# Shaping a minibinder against a bacterial GCN5-related N-acetyltransferase

The starting design is a helical minibinder of 65 residues that lays its first and third helices against a bacterial GCN5-related N-acetyltransferase. Structures and binding effects here are model predictions, so experiments could show something different.

Target: MNSPLPSNLELEAVRLKFEKIIHAEPGGELVPYFHFRIIIKNGTDVGHINFKVGNTRHIIMCVGHIGFEIEEKYRGNAYAYYACKALKPLILQHFKKIILTSDPENRPSLKTIEKLGARYLEEIEVPPDDPSYKSGSLRKKRFEWVL

Starting binder: MIEKIEELFKQYMNGEITAEEFQERLKELEDEFNANKDEYSEEMQKIIARIITMVAVAGSAAQKQ

The predicted pose of the binder on its target:
């Protein structure tokens, strides 16, 4: 009994506009991503959210299934929270639960994850061979979001 | 091929075509891919197959009007 996927992913203050499929990571496993722009009611593009459709070690341990960024001048309006919830129907087509991660010092990301109600799992050291390490992430907090 | 799949999925997500229309055209792209599979590297075949599967699942939930 599957609910239909809405033709646009929308919740409250935001709508997700599909932009592209990202499909290659250097030296990594081939995992496709849905990539969306986050659009608010007046039509302004305030950032992006992506959904990684796979369960590689990199995803499960280091980056999670969802990545997002809200442009600095639009932060403080819960747009990341609304974008994650707006993405829920698409995520449910693939998974019943997903992993979210955050650098331990990234307070805005952690606040979003807490507001979603995700369950804390652990804090880990990022393996040196993971791309996150090369980007400067030494540790990650991992969470499980049951949809 | 990936660009064709992206454009088709974009049309679906923008409400420009129905779920039935999306699935029909995706099947045509899949048939084209399978008929010309030897023109792609093994790595590229895996990528395209995974992308087709990914968008088909996302689009198939709407088996009604």
């Amino acid at each position: 009994m599957n609910s239909p996927l809405p033709s646009n992913l929308e919740l409250e203050a935001v709508r997700l506009k599909f932009e592209k499929i990202i499909h290659a990571e250097p030296g990594g496993e081939l995992v496709p991503y849905f990539h969306f722009r986050i659009i608010i009611k007046n039509g302004t593009d305030v950032g992006h959210i992506n959904f990684k459709v796979g369960n590689t070690r990199h995803i499960i341990m280091c980056v999670g299934h969802i990545g997002f960024e809200i442009e600095e001048k639009y932060r403080g309006n819960a747009y990341a929270y609304y974008a994650c919830k707006a993405l829920k129907p698409l995520i449910l087509q693939h998974f019943k639960k997903i992993i979210l991660t955050s650098d331990p010092e990234n307070r805005p990301s952690l606040k979003t994850i807490e507001k979603l109600g995700a369950r804390y799992l652990e804090e880990i050291e990022v393996p040196p061979d993971d791309p996150s390490y090369k980007s400067g992430s030494l540790r990650k907090k991992r969470f499980e979001w049951v949809l | 091929m990936i660009e064709k799949i992206e454009e088709l999925f974009k049309q679906y997500m923008n409400g420009e075509i129905t779920a039935e229309e999306f699935q029909e055209r995706l099947k045509e792209l899949e048939d084209e891919f399978n008929a010309n599979k030897d023109e792609y590297s093994e790595e590229m075949q895996k990528i395209i197959a995974r992308i087709i599967t990914m968008v088909a699942v996302a689009g198939s939930a709407a088996q009604k009007q």

From helix 1, binder F9, K10 and M13 gather around target F18, a strand residue. From helix 3, binder I51 and M54 cover target I21 and P32. Binder E43, I47 and R50 meet the loop at target L30, while binder V57 rests on Q93 and H94 in a target helix. Every edit is to the binder and builds on the running best.

## Along the two contact helices

The first candidate changes V to A at position 55, A to M at 58 and A to G at 62. This variant loses much of its predicted affinity. All three original residues only graze the target, yet no reliable pose remains. Methionine may crowd the space near target L90, and glycine may loosen the helix.

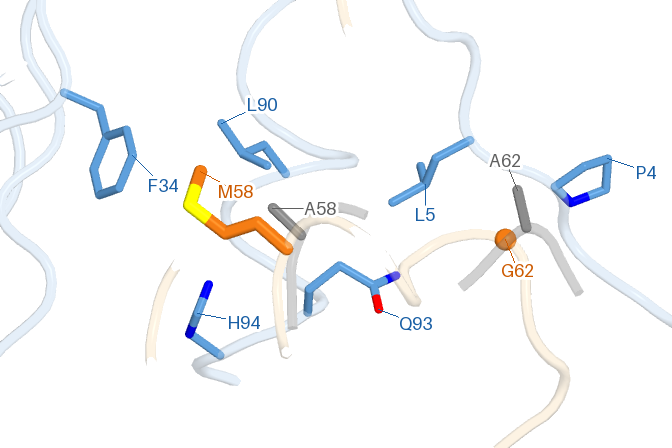
A to M at 58 and A to G at 62 near target L5, F34 and L90, with old side chains gray, new ones orange and target residues blue. Throughout, dashed lines are the polar contacts of just the one model drawn; the text goes by what most predictions agree on, which may be fewer bonds.

Changing E to S at position 6, E to K at 43 and A to L at 62 is worth a look, because it hardly moves predicted binding. Binder S6 keeps the hydrogen bond to the backbone of target I21, and binder K43 adds a salt bridge to target E25. An attractive new contact need not bring a net gain, and the starting design stays the running best.

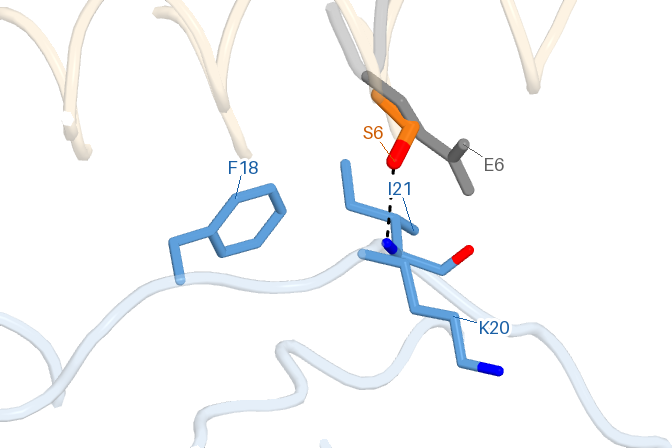
E to S at 6, beside target F18, K20 and I21.

With F to Y at position 9, K to E at 10 and A to T at 58, the modelled interaction is greatly weakened. Binder positions 9 and 10 keep their partners, but binder I2 leaves target H23, and binder E43 sits near the like-charged target E25. These small changes do not clearly explain the loss.

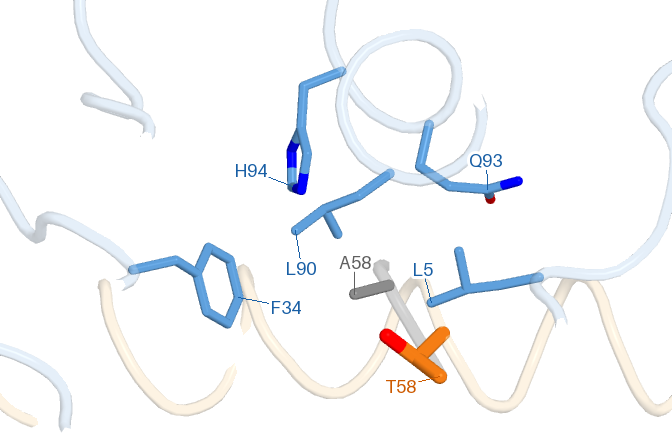
A to T at 58, near target F34, L90, Q93 and H94.

With I to E at position 47, A to D at 62 and K to F at 64 in place, the target is predicted to be engaged far worse than by the running best. Binder E47 hydrogen-bonds to target H23, but also puts a charge against the nonpolar target L30, which may cost more. Neither of the other new residues makes steady contact.

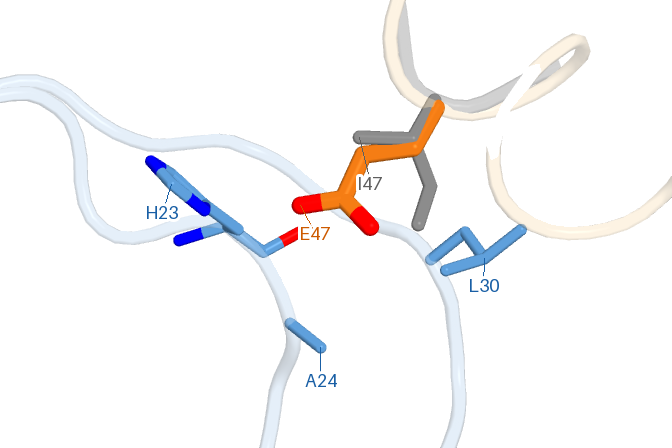
I to E at 47, beside target H23 and L30.

The variant with only E to S at position 6 gains predicted affinity and becomes the running best. Serine gives up packing on target K20 but keeps both packing and the backbone hydrogen bond at target I21. Binder R50 also gains a bond to the backbone of target V53. The shorter side chain may let the helices settle more comfortably.

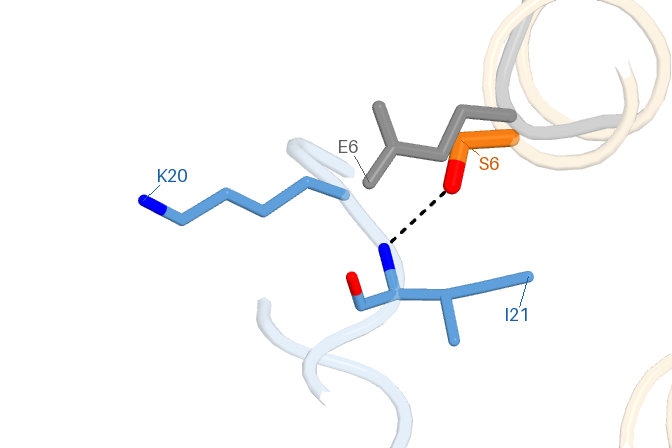
E to S at 6, against target K20 and I21.

## The strand surface and the loop at target L30

The combination of M to D at position 13, E to V at 43 and I to G at 47 is instructive, because it severely impairs predicted binding. No dependable pose emerges. Binder M13 had covered target L9 and F18, and binder I47 target L30, V31 and P32, so two nonpolar patches probably suffer at once.

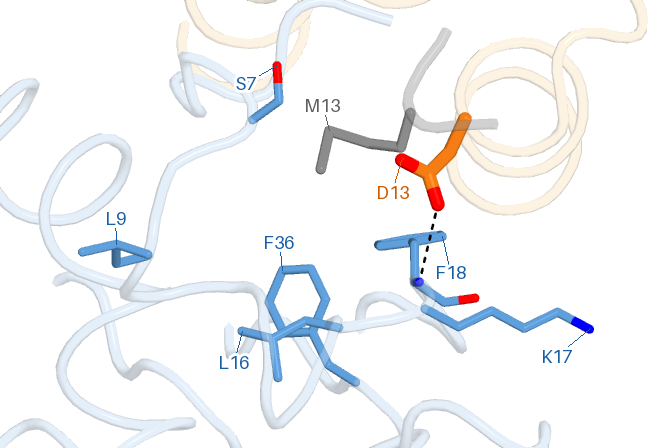
M to D at 13, near target L9, F18 and F36.

In the variant with just I to S at position 47, the computed interaction is weakened. Serine loses the packing on target L30, V31 and P32 and only brushes target H23. This isolated edit suggests that the loop needs a sizeable nonpolar partner.

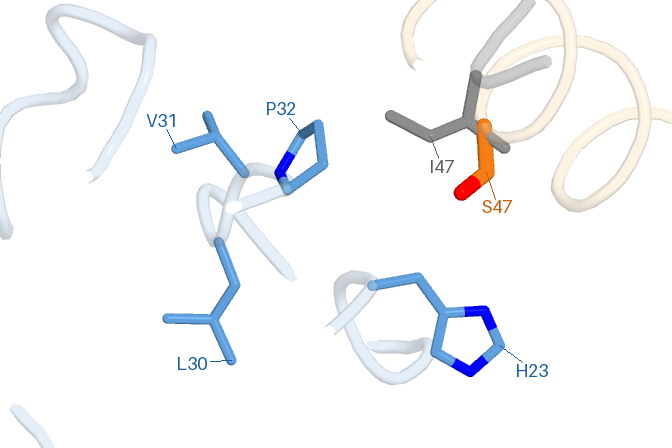
I to S at 47, facing target H23, L30, V31 and P32.

With K to D at position 10, A to G at 62 and Q to P at 65, predicted engagement falls far below the running best. Binder D10 still touches target F18, and the other two positions have no steady partner before or after. The contacts leave this result unexplained.

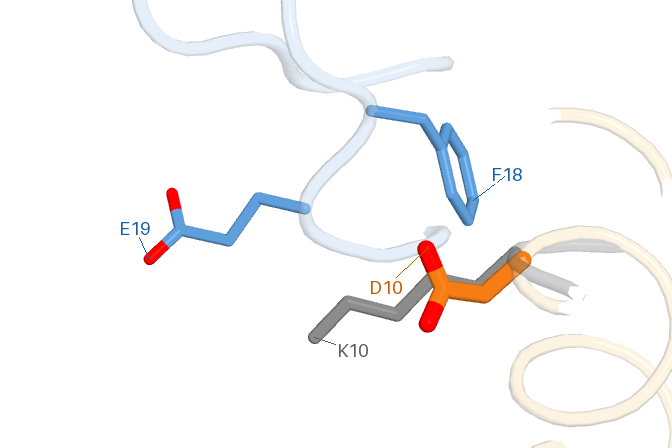
K to D at 10, beside target F18 and E19.

The variant with F to I at position 9, E to D at 43 and R to H at 50 suffers a large loss of predicted affinity. Binder I9 keeps target F18 but trades F34 for L5 and I21. The pose shifts, and binder V57 leaves target Q93 and H94. The aromatic ring may help hold the binder in register, though the edits cannot be separated.

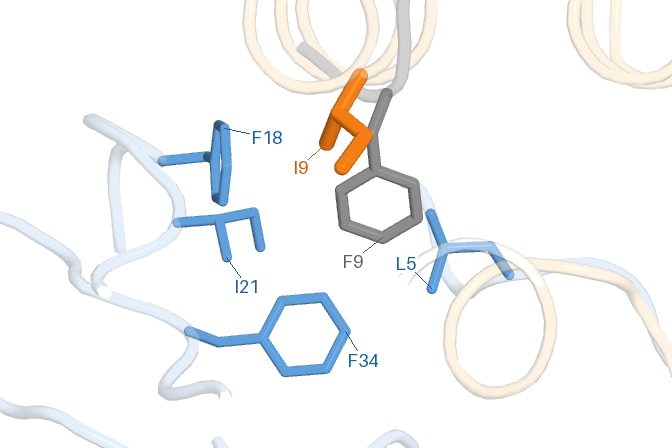
F to I at 9, among target L5, F18, I21 and F34.

## Helix 3 from the loop to the target helix

Changing I to V at position 5, E to W at 43 and A to R at 62 deserves attention, because it sharply impairs modelled binding. Binder V5 loses a faint contact with target I21, binder W43 finds only target L30, as glutamate did, and binder R62 skims target S3 and Q93. The extra bulk buys little, while binder I47 loses target V31.

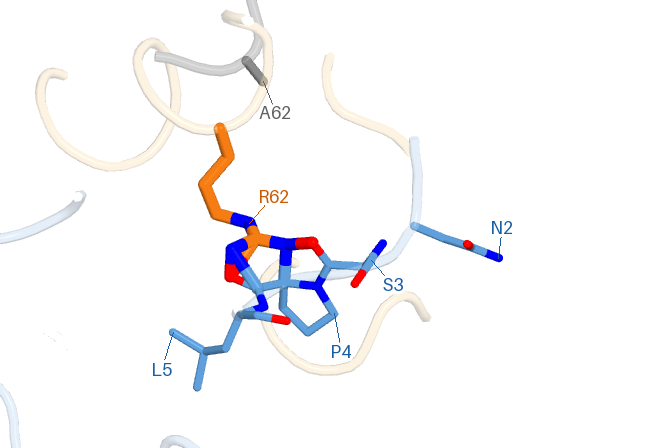
A to R at 62, near target S3, P4 and L5.

With A to S at position 58, A to G at 61 and A to L at 62, the predicted interaction is strengthened, and all three edits carry forward. Where alanine barely reached, binder S58 hydrogen-bonds to target Q93 and H94. Binder G61 gives up packing on target Q93, which binder L62 lightly touches. The hydroxyl plausibly helps, but is not tested alone.

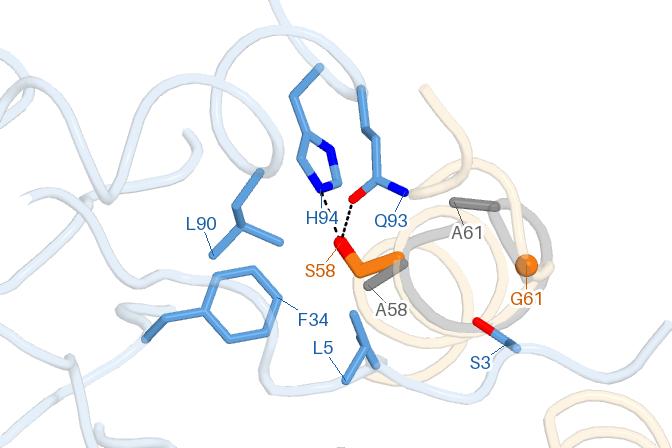
A to S at 58 and A to G at 61, near target L90, Q93 and H94.

With R to N at position 50 in place, the target is expected to be engaged worse than by the running best. Asparagine still packs on target P32 but loses arginine's hydrogen bonds to the backbone of target L30 and V53. Binder I47 also slips off target V31 and P32. Arginine's reach probably ties these target segments to the binder.

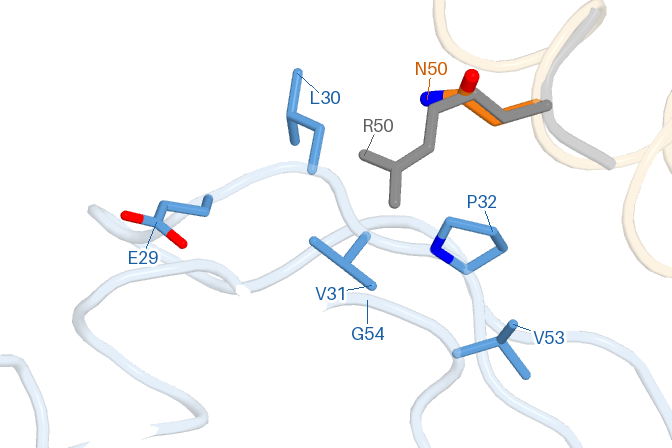
R to N at 50, among target L30, P32 and V53.

The variant with I to L at position 47 and G to A at 59 gains predicted affinity and becomes the running best. Leucine keeps target H23, L30 and P32, though not V31. Binder L62 now packs on target P89 and L90, and binder M13 reaches target S7, while binder S58 loses its bond to target Q93. Binder A59 has no steady partner, but alanine generally stabilizes a helix better than glycine.

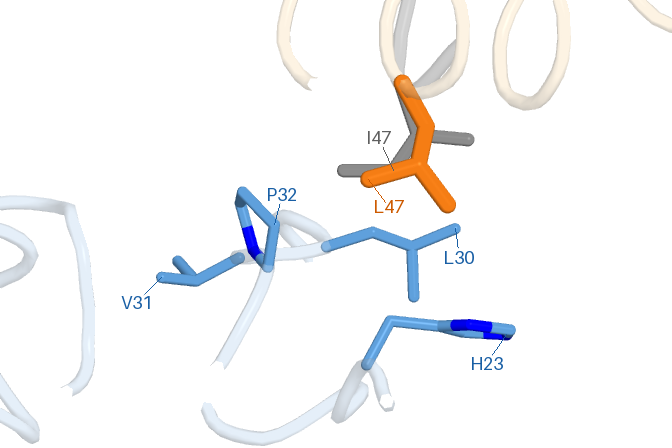
I to L at 47, against target H23, L30 and P32.

Changing E to A at position 16 and S to G at 58 merits a look, because it greatly impairs predicted binding. Binder position 16, in a loop, has no steady contact either way. Glycine replaces serine's bond to target H94 with a backbone bond to target Q93, and binder M13 loses target S7, L9 and F36. A more flexible helix 3 may unsettle the wider interface.

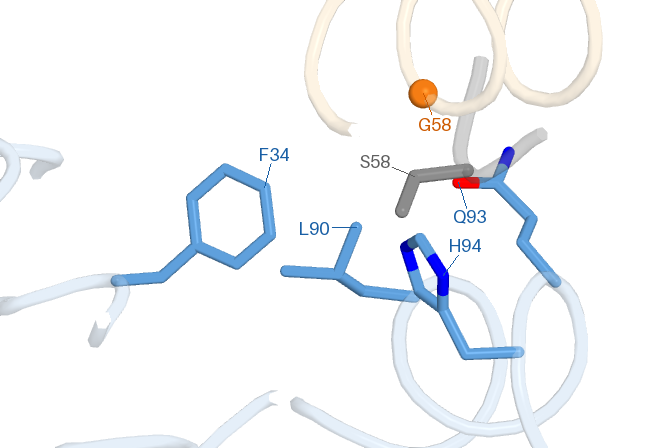
S to G at 58, beside target Q93 and H94.

## Around target F18 and F34

In the variant with M to N at position 13 and G to Y at 61, the computed interaction is much weakened. Of methionine's partners, target S7, L9, F18 and F36, asparagine retains only F18, probably because it is short and polar. Binder Y61 still just grazes target Q93, and binder L62 leaves target P89 and L90.

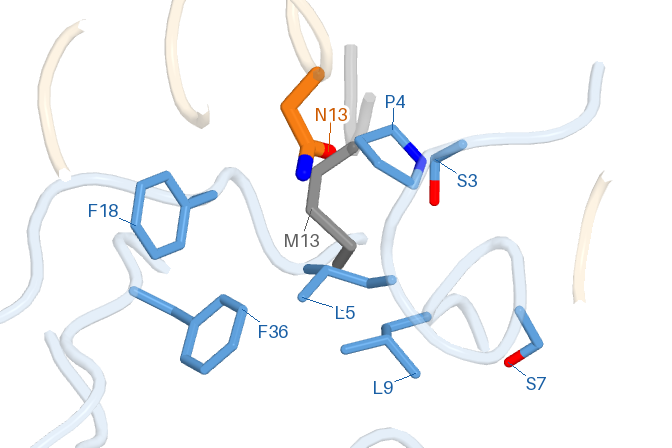
M to N at 13, near target S7, L9, F18 and F36.

With M to E at position 13, M to N at 54 and L to F at 62, predicted engagement is far worse than for the running best, with no convincing pose. Binder M54 had spanned target I21, P32, F34, V53 and H94. Making both methionines polar probably strips away much of the interface's nonpolar core.

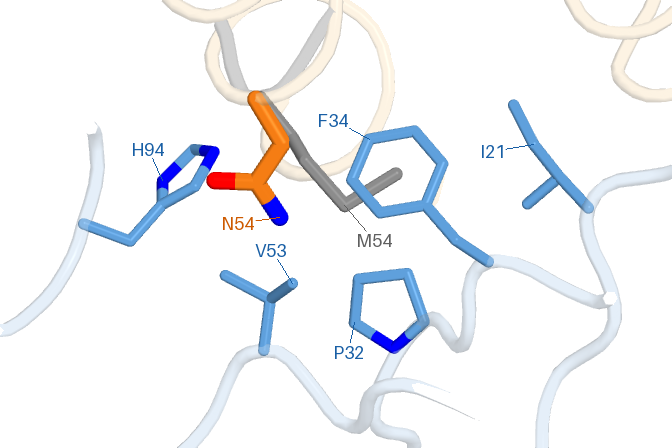
M to N at 54, laid onto the earlier design's pose among target I21, P32, F34 and V53.

The variant with S back to E at position 6 and R to G at 50 loses predicted affinity. Binder E6 keeps the bond to target I21 and packs on target F18 and K20. Glycine forfeits arginine's salt bridge to target E29 and its bonds to the backbone of target L30 and V53. The direction agrees with the single edits at both positions.

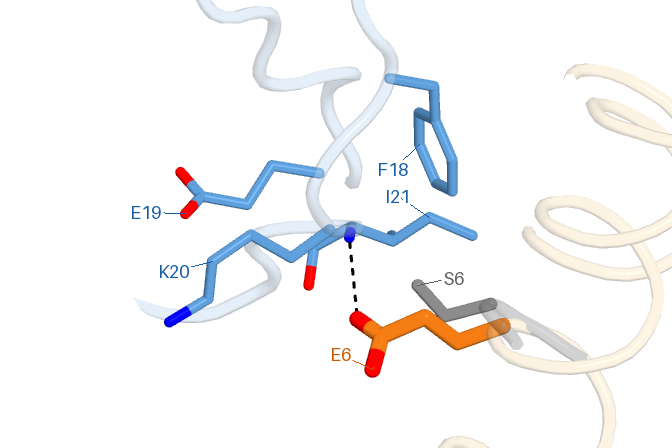
S to E at 6, beside target F18, K20 and I21.

Changing K to E at position 10 and S to F at 58 is worth a look, because it impairs modelled binding. Binder E10 stays on target F18. Binder F58 exchanges the bond to target H94 for packing on target L9, L90 and Q93, but binder M13, M54 and V57 each lose a partner. The ring may wedge the surfaces apart.

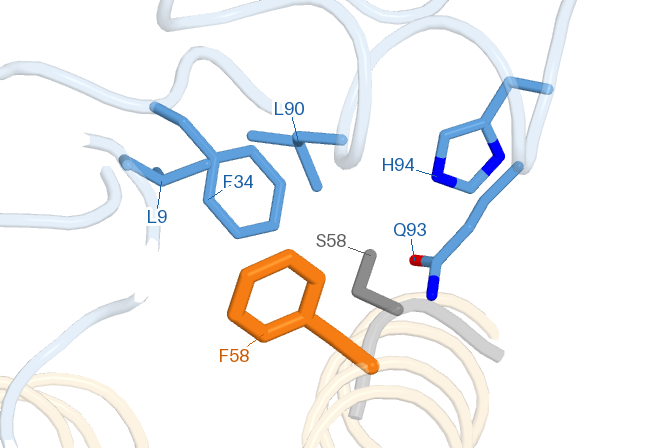
S to F at 58, among target L9, L90, Q93 and H94.

## What this target wants

The best design carries S6, L47, S58, A59, G61 and L62. It has a confidently modelled interface and is predicted to bind far better than the start.

Final binder: MIEKISELFKQYMNGEITAEEFQERLKELEDEFNANKDEYSEEMQKLIARIITMVAVSASGLQKQ

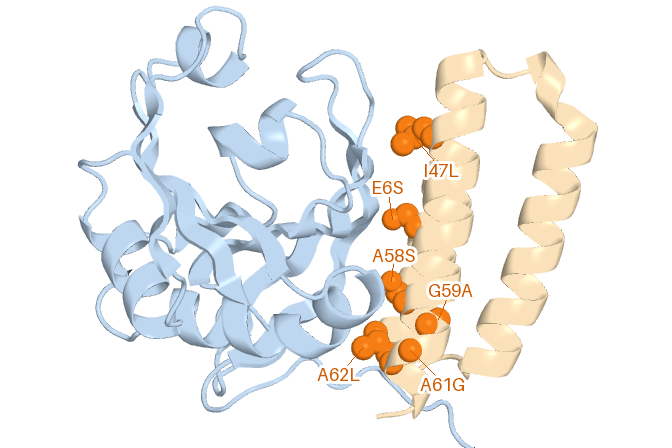
The final complex, with the target pale blue, the binder pale orange and side chains that differ from the start as orange spheres.

The predictions favor a nonpolar core, with binder F9 and M13 around target F18, and binder I51 and M54 over target I21 and P32. Binder position 47 wants leucine or isoleucine against target L30, and binder L62 extends the packing to target P89 and L90.

Around that core, they favor serine at binder position 6 for the backbone of target I21, and arginine at 50 for target E29 and the backbone of L30 and V53. Serine at 58 suits target H94, though that evidence comes from combined edits.

The predictions argue against polar replacements at binder positions 13, 47 and 54, a shorter side chain at 50, glycine or bulk at 58, and an acidic residue at 10. Of these warnings, only those at 47 and 50 have support from single edits.